Student: The target is a zinc finger CHC2-type domain-containing protein from Planctomycetales: MMFSMHNRTSQYIDFEQLRREASMEQVLALVGYKPSTTCGAQWRGPCPIHNATSPGSRSLSINLERNVFQCFSCGAKGNQLDLAAALFGLTVYEAARELCRQLGIDPPTK

The starting minibinder is: NEAAERALQASLMFSLVAAIDALEAAEEEEVPEEEIEFEIDEAEEVLRFLKKQKKKIKKVKNKKMKRLFKRLVKKIERKAKKLIKKLKQ

Computed backbone of the complex, before any changes:
Amino acid sequence: MMFSMHNRTSQYIDFEQLRREASMEQVLALVGYKPSTTCGAQWRGPCPIHNATSPGSRSLSINLERNVFQCFSCGAKGNQLDLAAALFGLTVYEAARELCRQLGIDPPTK
Amino acid sequence: NEAAERALQASLMFSLVAAIDALEAAEEEEVPEEEIEFEIDEAEEVLRFLKKQKKKIKKVKNKKMKRLFKRLVKKIERKAKKLIKKLKQ
Repeated sequence: MMFSMHNRTSQYIDFEQLRREASMEQVLALVGYKPSTTCGAQWRGPCPIHNATSPGSRSLSINLERNVFQCFSCGAKGNQLDLAAALFGLTVYEAARELCRQLGIDPPTK
Repeated sequence: NEAAERALQASLMFSLVAAIDALEAAEEEEVPEEEIEFEIDEAEEVLRFLKKQKKKIKKVKNKKMKRLFKRLVKKIERKAKKLIKKLKQ
């Protein structure tokens, strides 16, 4: 009886609303990401997706105003939830839940 | 199908806008001498990335969107080449 209630709320996270509540900057701060260069909202640095060990390149382009990233080397791209999923080694859904927990956000639901 | 065509167009737009953002930021910076080689490498990486996008653009069925993507690629190529030339002076 207790188990049926929590499944409904967790199954329907509103990703569009979560993207408005958890910014790319917050995701990057959470994992301690250190860009190689910055120019306003445009950050560049190592790509954690294809340079998991000792990255020396500046292939990852991050735009904090658009909340997007694009690696010009490996082609990985997406919003801050996609990046969190890659950084945590989780699915996007699992990463969204973990992000809410770490940032103290009530998961928005549909 | 239509869903695949919309996904291709969205993916291309996303990637080309990201390239424009990166190059415009680089154009606005005063680049310290020790960063010049890295900035050149970044711009050349964007040029290599554009070669991959050109292949995807060939698959675009919508004529107006294909022309738009081709124009964006040419704009990005000119920006990257101009930046590289400036930095090598």

Where do they meet?

Tutor: The binder's first two helices lie across target strands carrying Cys39, Arg44, Gln70 and Lys77, and loops carrying Arg58, Arg66 and Phe72. Every structure and outcome here is a model's prediction, not a measurement.

Student: Before I put the binder edit p.Phe14Leu on the order sheet, does it hurt binding?

Tutor: Yes, predicted binding suffers. Phe14, on helix 1, rests against the target's Val68, Lys77 and Gly78, while leucine reaches only Lys77. The broad ring probably covers this patch better. The starting design remains the incumbent.

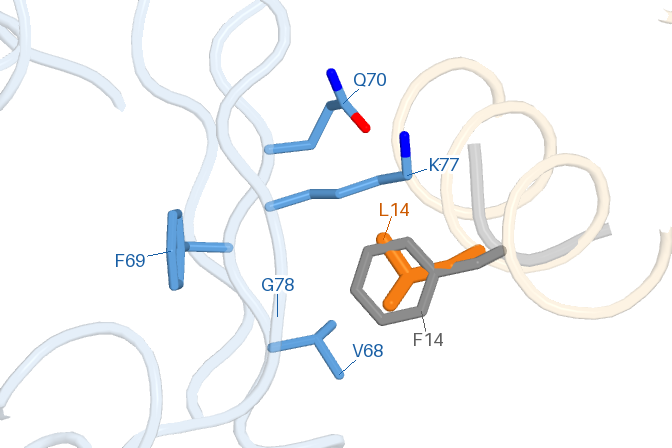
p.Phe14Leu near target Val68, Lys77 and Gly78, with the old side chain gray, the new one orange and target residues blue. Throughout, dashed lines are the polar contacts of just the one model drawn; the discussion ignores those that don't recur across predictions.

Student: Verdict on p.Ala19Lys?

Tutor: Strongly detrimental, by prediction. Ala19 in helix 1 lies against the target's Phe72, and with lysine the binder has no reliable placement. A long, charged chain plausibly fits badly beside that ring.

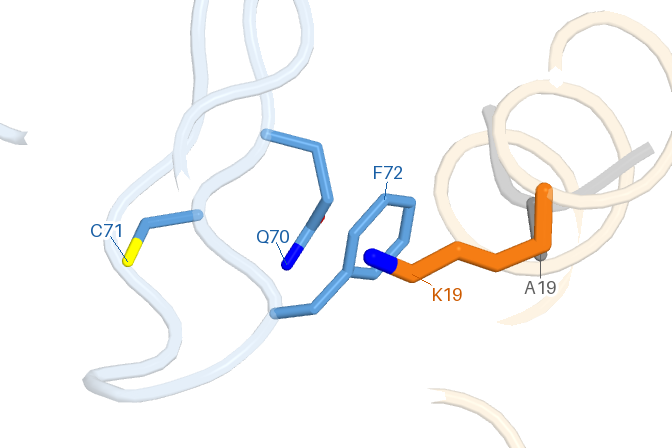
p.Ala19Lys overlaid on the earlier pose, near target Gln70, Cys71 and Phe72.

Student: How does p.Glu35Arg change affinity?

Tutor: It is predicted to lower it sharply. Glu35 in helix 2 forms a salt bridge with the target's Arg58, whereas arginine only grazes target Thr37. Reversing the charge likely turns attraction into repulsion.

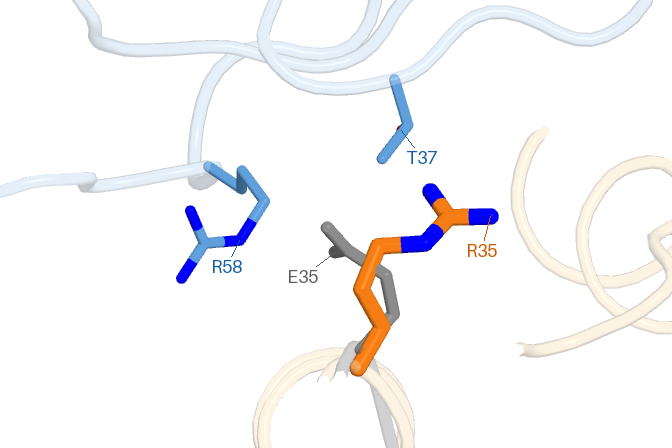
p.Glu35Arg with target Thr37 and Arg58.

Student: Should p.Phe14Leu, p.Glu42Ala and p.Ile76Ala go into affinity maturation together?

Tutor: No; they seem to undermine binding badly, leaving no dependable model of the complex. Besides the Phe14 ring, they remove helix 2's salt bridge from Glu42 to target Arg44, and shorten Ile76 in helix 3, away from the interface. Leu14 is unfavorable alone, but the extra loss can't be apportioned.

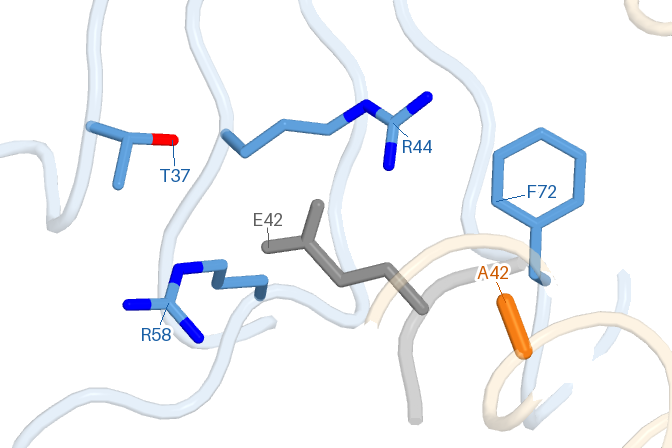
p.Glu42Ala with target Thr37, Arg44, Arg58 and Phe72.

Student: Would ordering p.Asp21Asn cost me binding?

Tutor: Yes, heavily, the model suggests. Asp21 in helix 1 hydrogen-bonds to target Asn63 and pairs with target Arg66, and the variant finds no convincing pose. Asparagine is similar in size, so the missing charge is the likely cause.

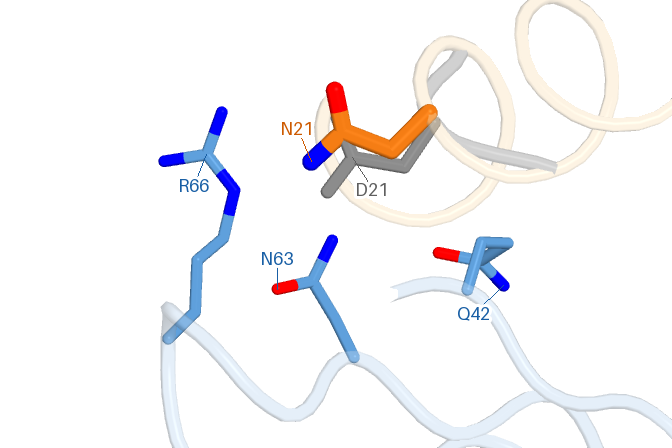
p.Asp21Asn overlaid on the earlier pose, near target Gln42, Asn63 and Arg66.

Student: Verdict on p.Val17Gln?

Tutor: Highly beneficial in the prediction, and this candidate becomes the incumbent. Both side chains lean from helix 1 onto the target's Arg66, so the contacts don't explain the gain. A longer, polar residue may simply suit that charged neighbor.

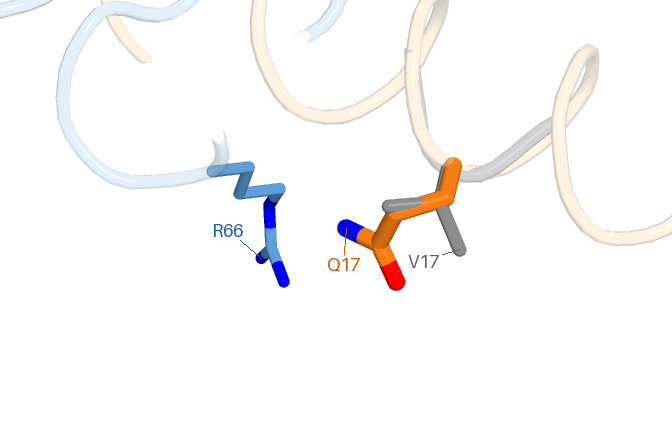
p.Val17Gln beside target Arg66.

Student: How do p.Phe14Tyr, p.Glu39Asp and p.Glu45Asp change affinity?

Tutor: They are expected to lower it greatly, and the placement becomes uncertain. Tyrosine adds a hydroxyl at the Phe14 patch. The aspartates shorten helix 2's Glu39, which skims target Arg58, and Glu45, which hydrogen-bonds to target Ser59 and touches Phe72. Even conservative edits alter reach, though none is isolated here.

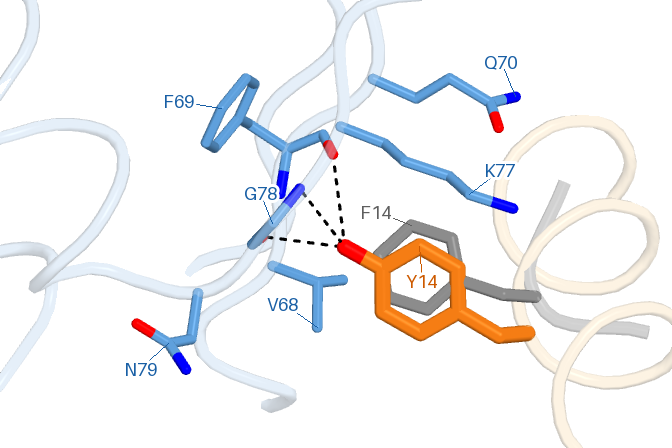
p.Phe14Tyr with target Val68, Gln70, Lys77 and Gly78.

Student: Should p.Ala19Tyr, p.Ala25Leu and p.Glu45Thr go into maturation?

Tutor: No; modelled binding falls steeply, with no trustworthy pose. Ala19 faces target Phe72, and Ala25 faces target Cys39 and Gln42, so larger residues may crowd helix 1. Threonine may also fall short of Glu45's partner, Ser59. Any of these could be responsible.

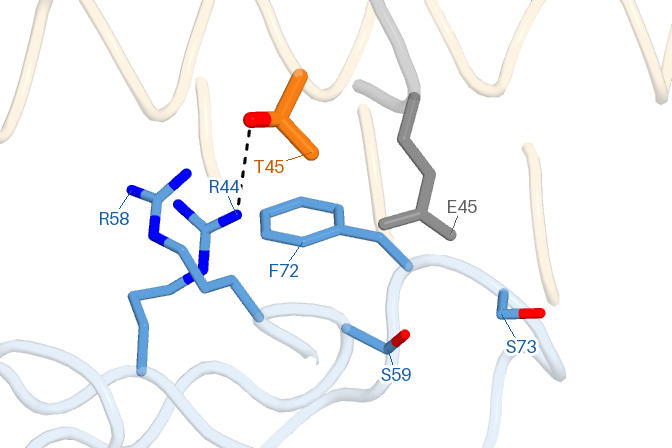
p.Glu45Thr with target Arg58, Ser59, Phe72 and Ser73.

Student: Before I order p.Ser15Phe, does it hurt binding?

Tutor: Yes, predicted binding suffers severely. Ser15 in helix 1 hydrogen-bonds to the target's Gln70 and Lys77. Phenylalanine's side chain cannot do that and is far bulkier, which may be why no clear binding mode emerges.

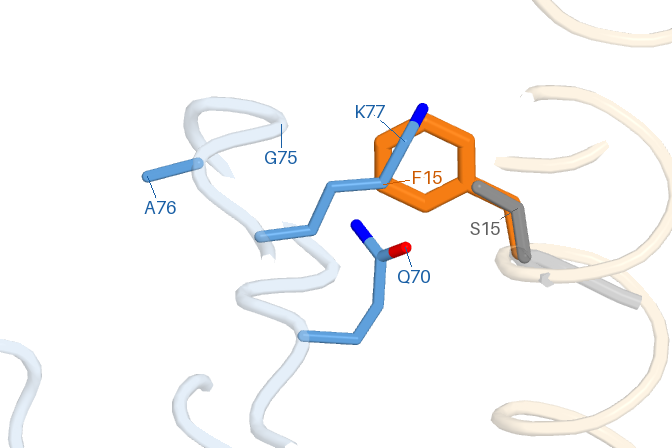
p.Ser15Phe overlaid on the earlier pose, near target Gln70 and Lys77.

Student: Verdict on p.Val73Ala?

Tutor: Detrimental, as computed. Neither residue at this helix 3 position keeps contact with the target. Yet binder Lys52 loses its hydrogen bond to the backbone of target Ser73, and binder Lys56 no longer sits near target Lys77. Valine may help hold helix 2 in place.

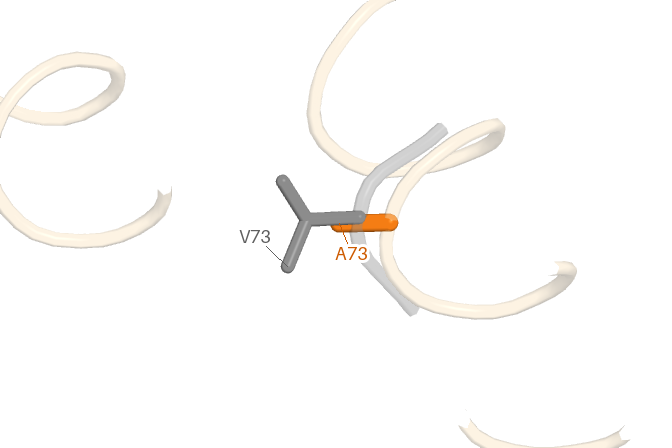
p.Val73Ala, with no target residue close enough to draw.

Student: How does p.Asp21His change affinity?

Tutor: It is predicted to lower it greatly. The salt bridge to target Arg66 disappears, and the binder adopts another pose, where histidine just brushes target Thr37. As with asparagine, losing the negative charge is a plausible explanation.

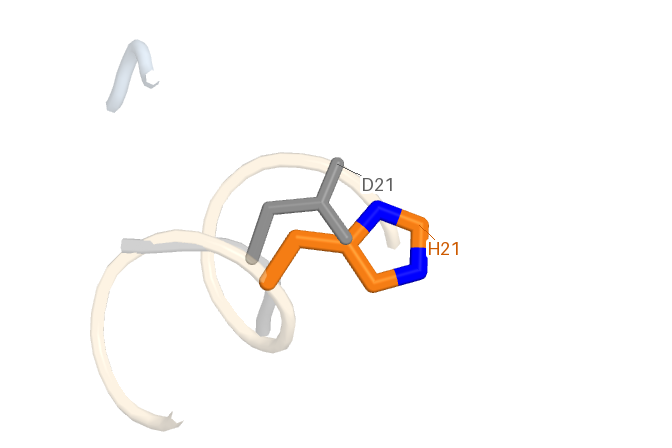
p.Asp21His, with the old binder overlaid on the new pose and no target residue near enough to draw.

Student: Should p.Ser11Ala, p.Phe14Tyr and p.Val46Arg go into maturation?

Tutor: No; they seem to weaken modelled binding drastically, and the pose is unresolved. They remove the Ser11 hydroxyl that bonds to target Lys77, alter the Phe14 ring, and put a charge where helix 2's Val46 meets target Phe72. Their effects can't be separated.

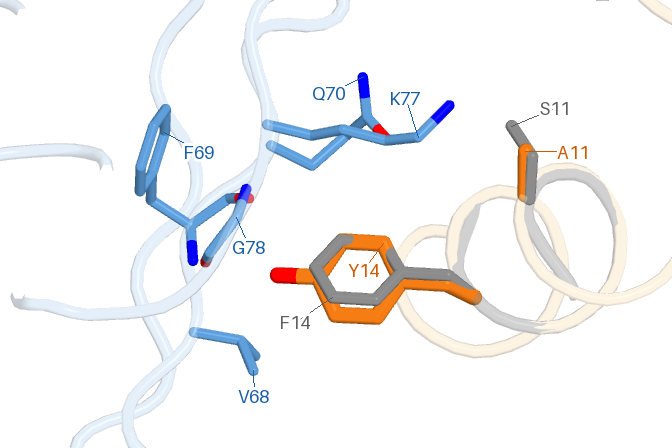
p.Phe14Tyr and p.Ser11Ala overlaid on the earlier pose, near target Val68, Lys77 and Gly78.

Student: If I order p.Phe38Asp, does binding suffer?

Tutor: No, it is predicted to be essentially neutral. Phe38 in helix 2 lies along the target's Arg58; aspartate keeps that contact and adds a salt bridge. The charge pairing may just offset the lost ring surface. The incumbent stays.

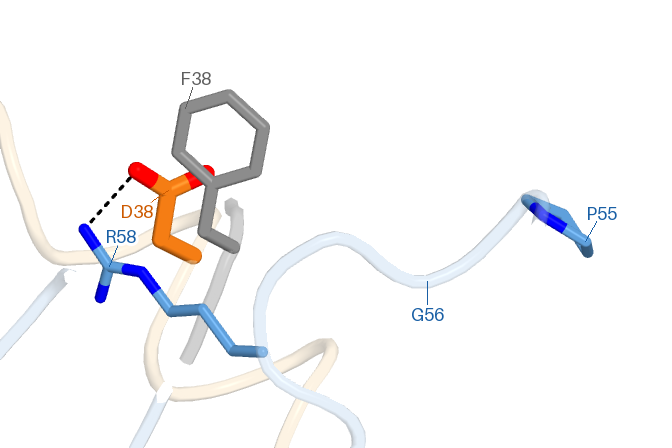
p.Phe38Asp with target Pro55, Gly56 and Arg58.

Student: Verdict on p.Glu29Arg, p.Phe38Asp and p.Glu42Ala together?

Tutor: Beneficial by prediction, and the new incumbent carries these along with Gln17. In the binder's loop, Glu29 hardly reaches target Thr37, while arginine settles against Thr37 and Cys39, despite the like charge of nearby Arg58. Asp38 now meets target Gly56. Ala42 gives up salt bridges to target Arg44 and Arg58 but still touches Arg58. Binder Ala22 gains contact with Arg44, and Glu35 nestles against Arg58. A closer fit may outweigh the lost bridges, but no single edit earns the credit.

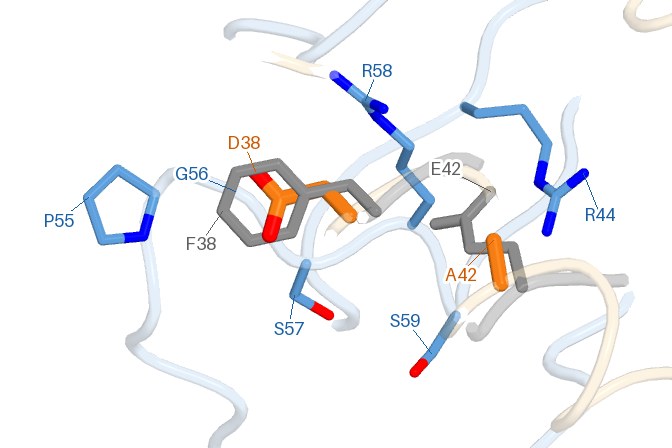
p.Glu42Ala and p.Phe38Asp with target Arg44, Gly56 and Arg58.

Student: How do p.Phe14Met, p.Gln17Leu and p.Glu39Asp change affinity?

Tutor: Computed affinity drops a long way, and no placement is convincing. The edits remove the Phe14 ring, return a hydrophobic residue beside target Arg66, and shorten Glu39, which now forms a salt bridge with target Arg58. Each could contribute.

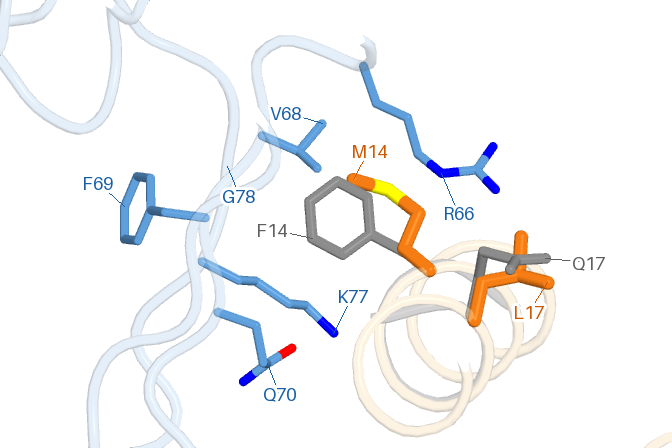
p.Phe14Met and p.Gln17Leu overlaid on the earlier pose, near target Arg66, Val68 and Lys77.

Student: Should p.Ala19Pro, p.Glu28Ala and p.Glu35Met go into maturation?

Tutor: No; they are predicted to undermine binding badly. These positions lose their respective contacts with target Phe72, Cys39 and Arg58. Binder Asp38 and Glu39 also disengage, and Ser11 loses its backbone hydrogen bond to target Lys77. Proline may distort helix 1, and methionine cannot form a salt bridge, but neither is tested alone.

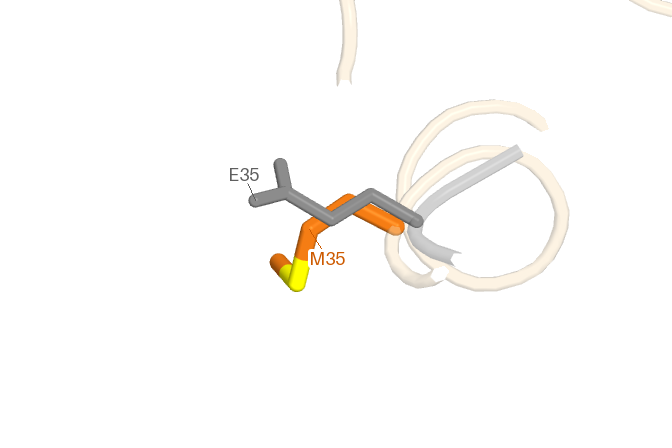
p.Glu35Met, with the old binder overlaid on the new pose and no target residue within drawing range.

Student: Before p.Glu28Gln goes on the order sheet, does it hurt binding?

Tutor: No, it looks essentially neutral in the model. Glu28, at the end of helix 1, rests on target Cys39, and glutamine touches it more faintly. The charge seems dispensable here. The incumbent keeps Glu28.

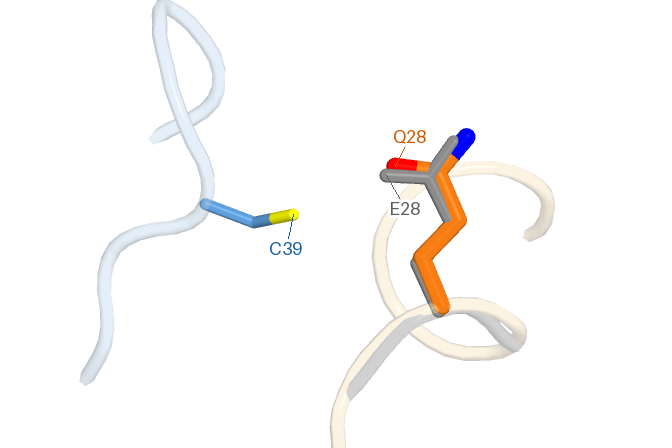
p.Glu28Gln beside target Cys39.

Student: Verdict on p.Arg29Gln, p.Ala42Phe and p.Arg71Lys?

Tutor: Neutral, as predicted, so the incumbent stands. Gln29 keeps the Cys39 contact and hydrogen-bonds to target Thr37, Arg44 and the Thr38 backbone. Phe42 extends from target Arg58 to Arg44 and Phe72, and binder Glu39 gains a salt bridge to Arg44. Position 71, in helix 3, stays off the interface. However, binder Gln17 loses Arg66, Asp21 loses Asn63, and Ala22 loses Arg44, so gains and losses may cancel.

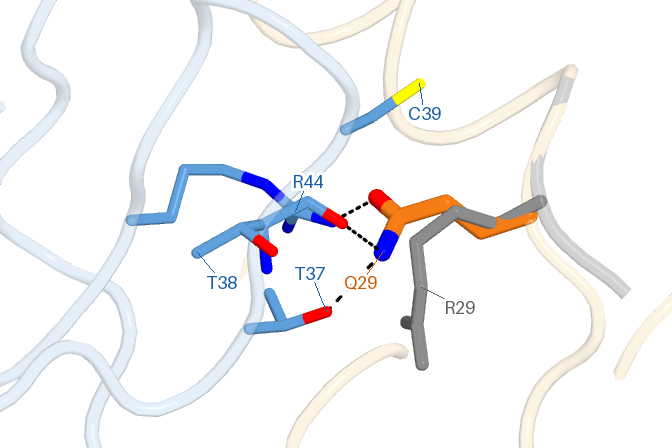
p.Arg29Gln with target Thr37, Thr38, Cys39 and Arg44.

Student: How do p.Ser15Gly, p.Arg29Pro and p.Glu45Tyr change affinity?

Tutor: They are expected to lower it steeply, leaving the pose in doubt. Glycine removes the hydroxyl serving target Gln70 and Lys77, proline constrains the loop beside target Thr37 and Cys39, and tyrosine replaces the acid bonded to target Ser59. Their shares are unknown.

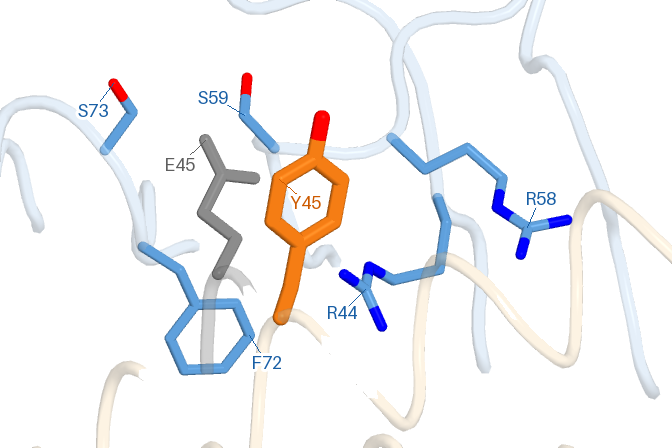
p.Glu45Tyr with target Arg58, Ser59, Phe72 and Ser73.

Student: Which design comes out best overall?

Tutor: The one carrying p.Val17Gln, p.Glu29Arg, p.Phe38Asp and p.Glu42Ala. It is predicted to bind far better than the start, with a confidently modelled interface: NEAAERALQASLMFSLQAAIDALEAAEEREVPEEEIEDEIDAAEEVLRFLKKQKKKIKKVKNKKMKRLFKRLVKKIERKAKKLIKKLKQ

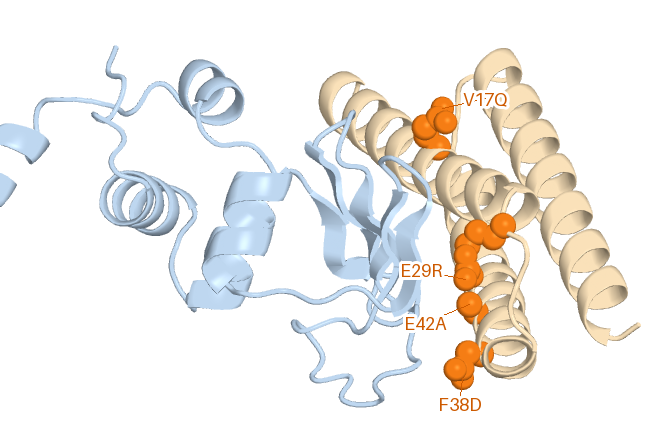
The final complex, with the target pale blue, the binder pale orange and the side chains that differ from the start as orange spheres.

Student: So what does this target want from a binder?

Tutor: On binder helix 1, the predictions favor the Phe14 ring over target Val68, Lys77 and Gly78, a small hydrogen-bonding Ser15 at Gln70 and Lys77, and a compact Ala19 against Phe72. Beside target Arg66, they favor polar Gln17 and negatively charged Asp21.

On helix 2, they favor acidic Glu35 facing target Arg58. Binder Ser11, Ala25, Glu39, Glu45 and Val46 also carry contacts and seem worth keeping, though they change only in combinations. Binder positions 28, 29, 38 and 42 are more permissive, and the favored design combines Arg29, Asp38 and Ala42.

The predictions argue against bulky replacements at binder positions 15 and 19, removing the charge at 21, reversing it at 35, and trimming Phe14 or the supporting Val73. An added salt bridge or hydrogen bond does not by itself ensure better predicted binding.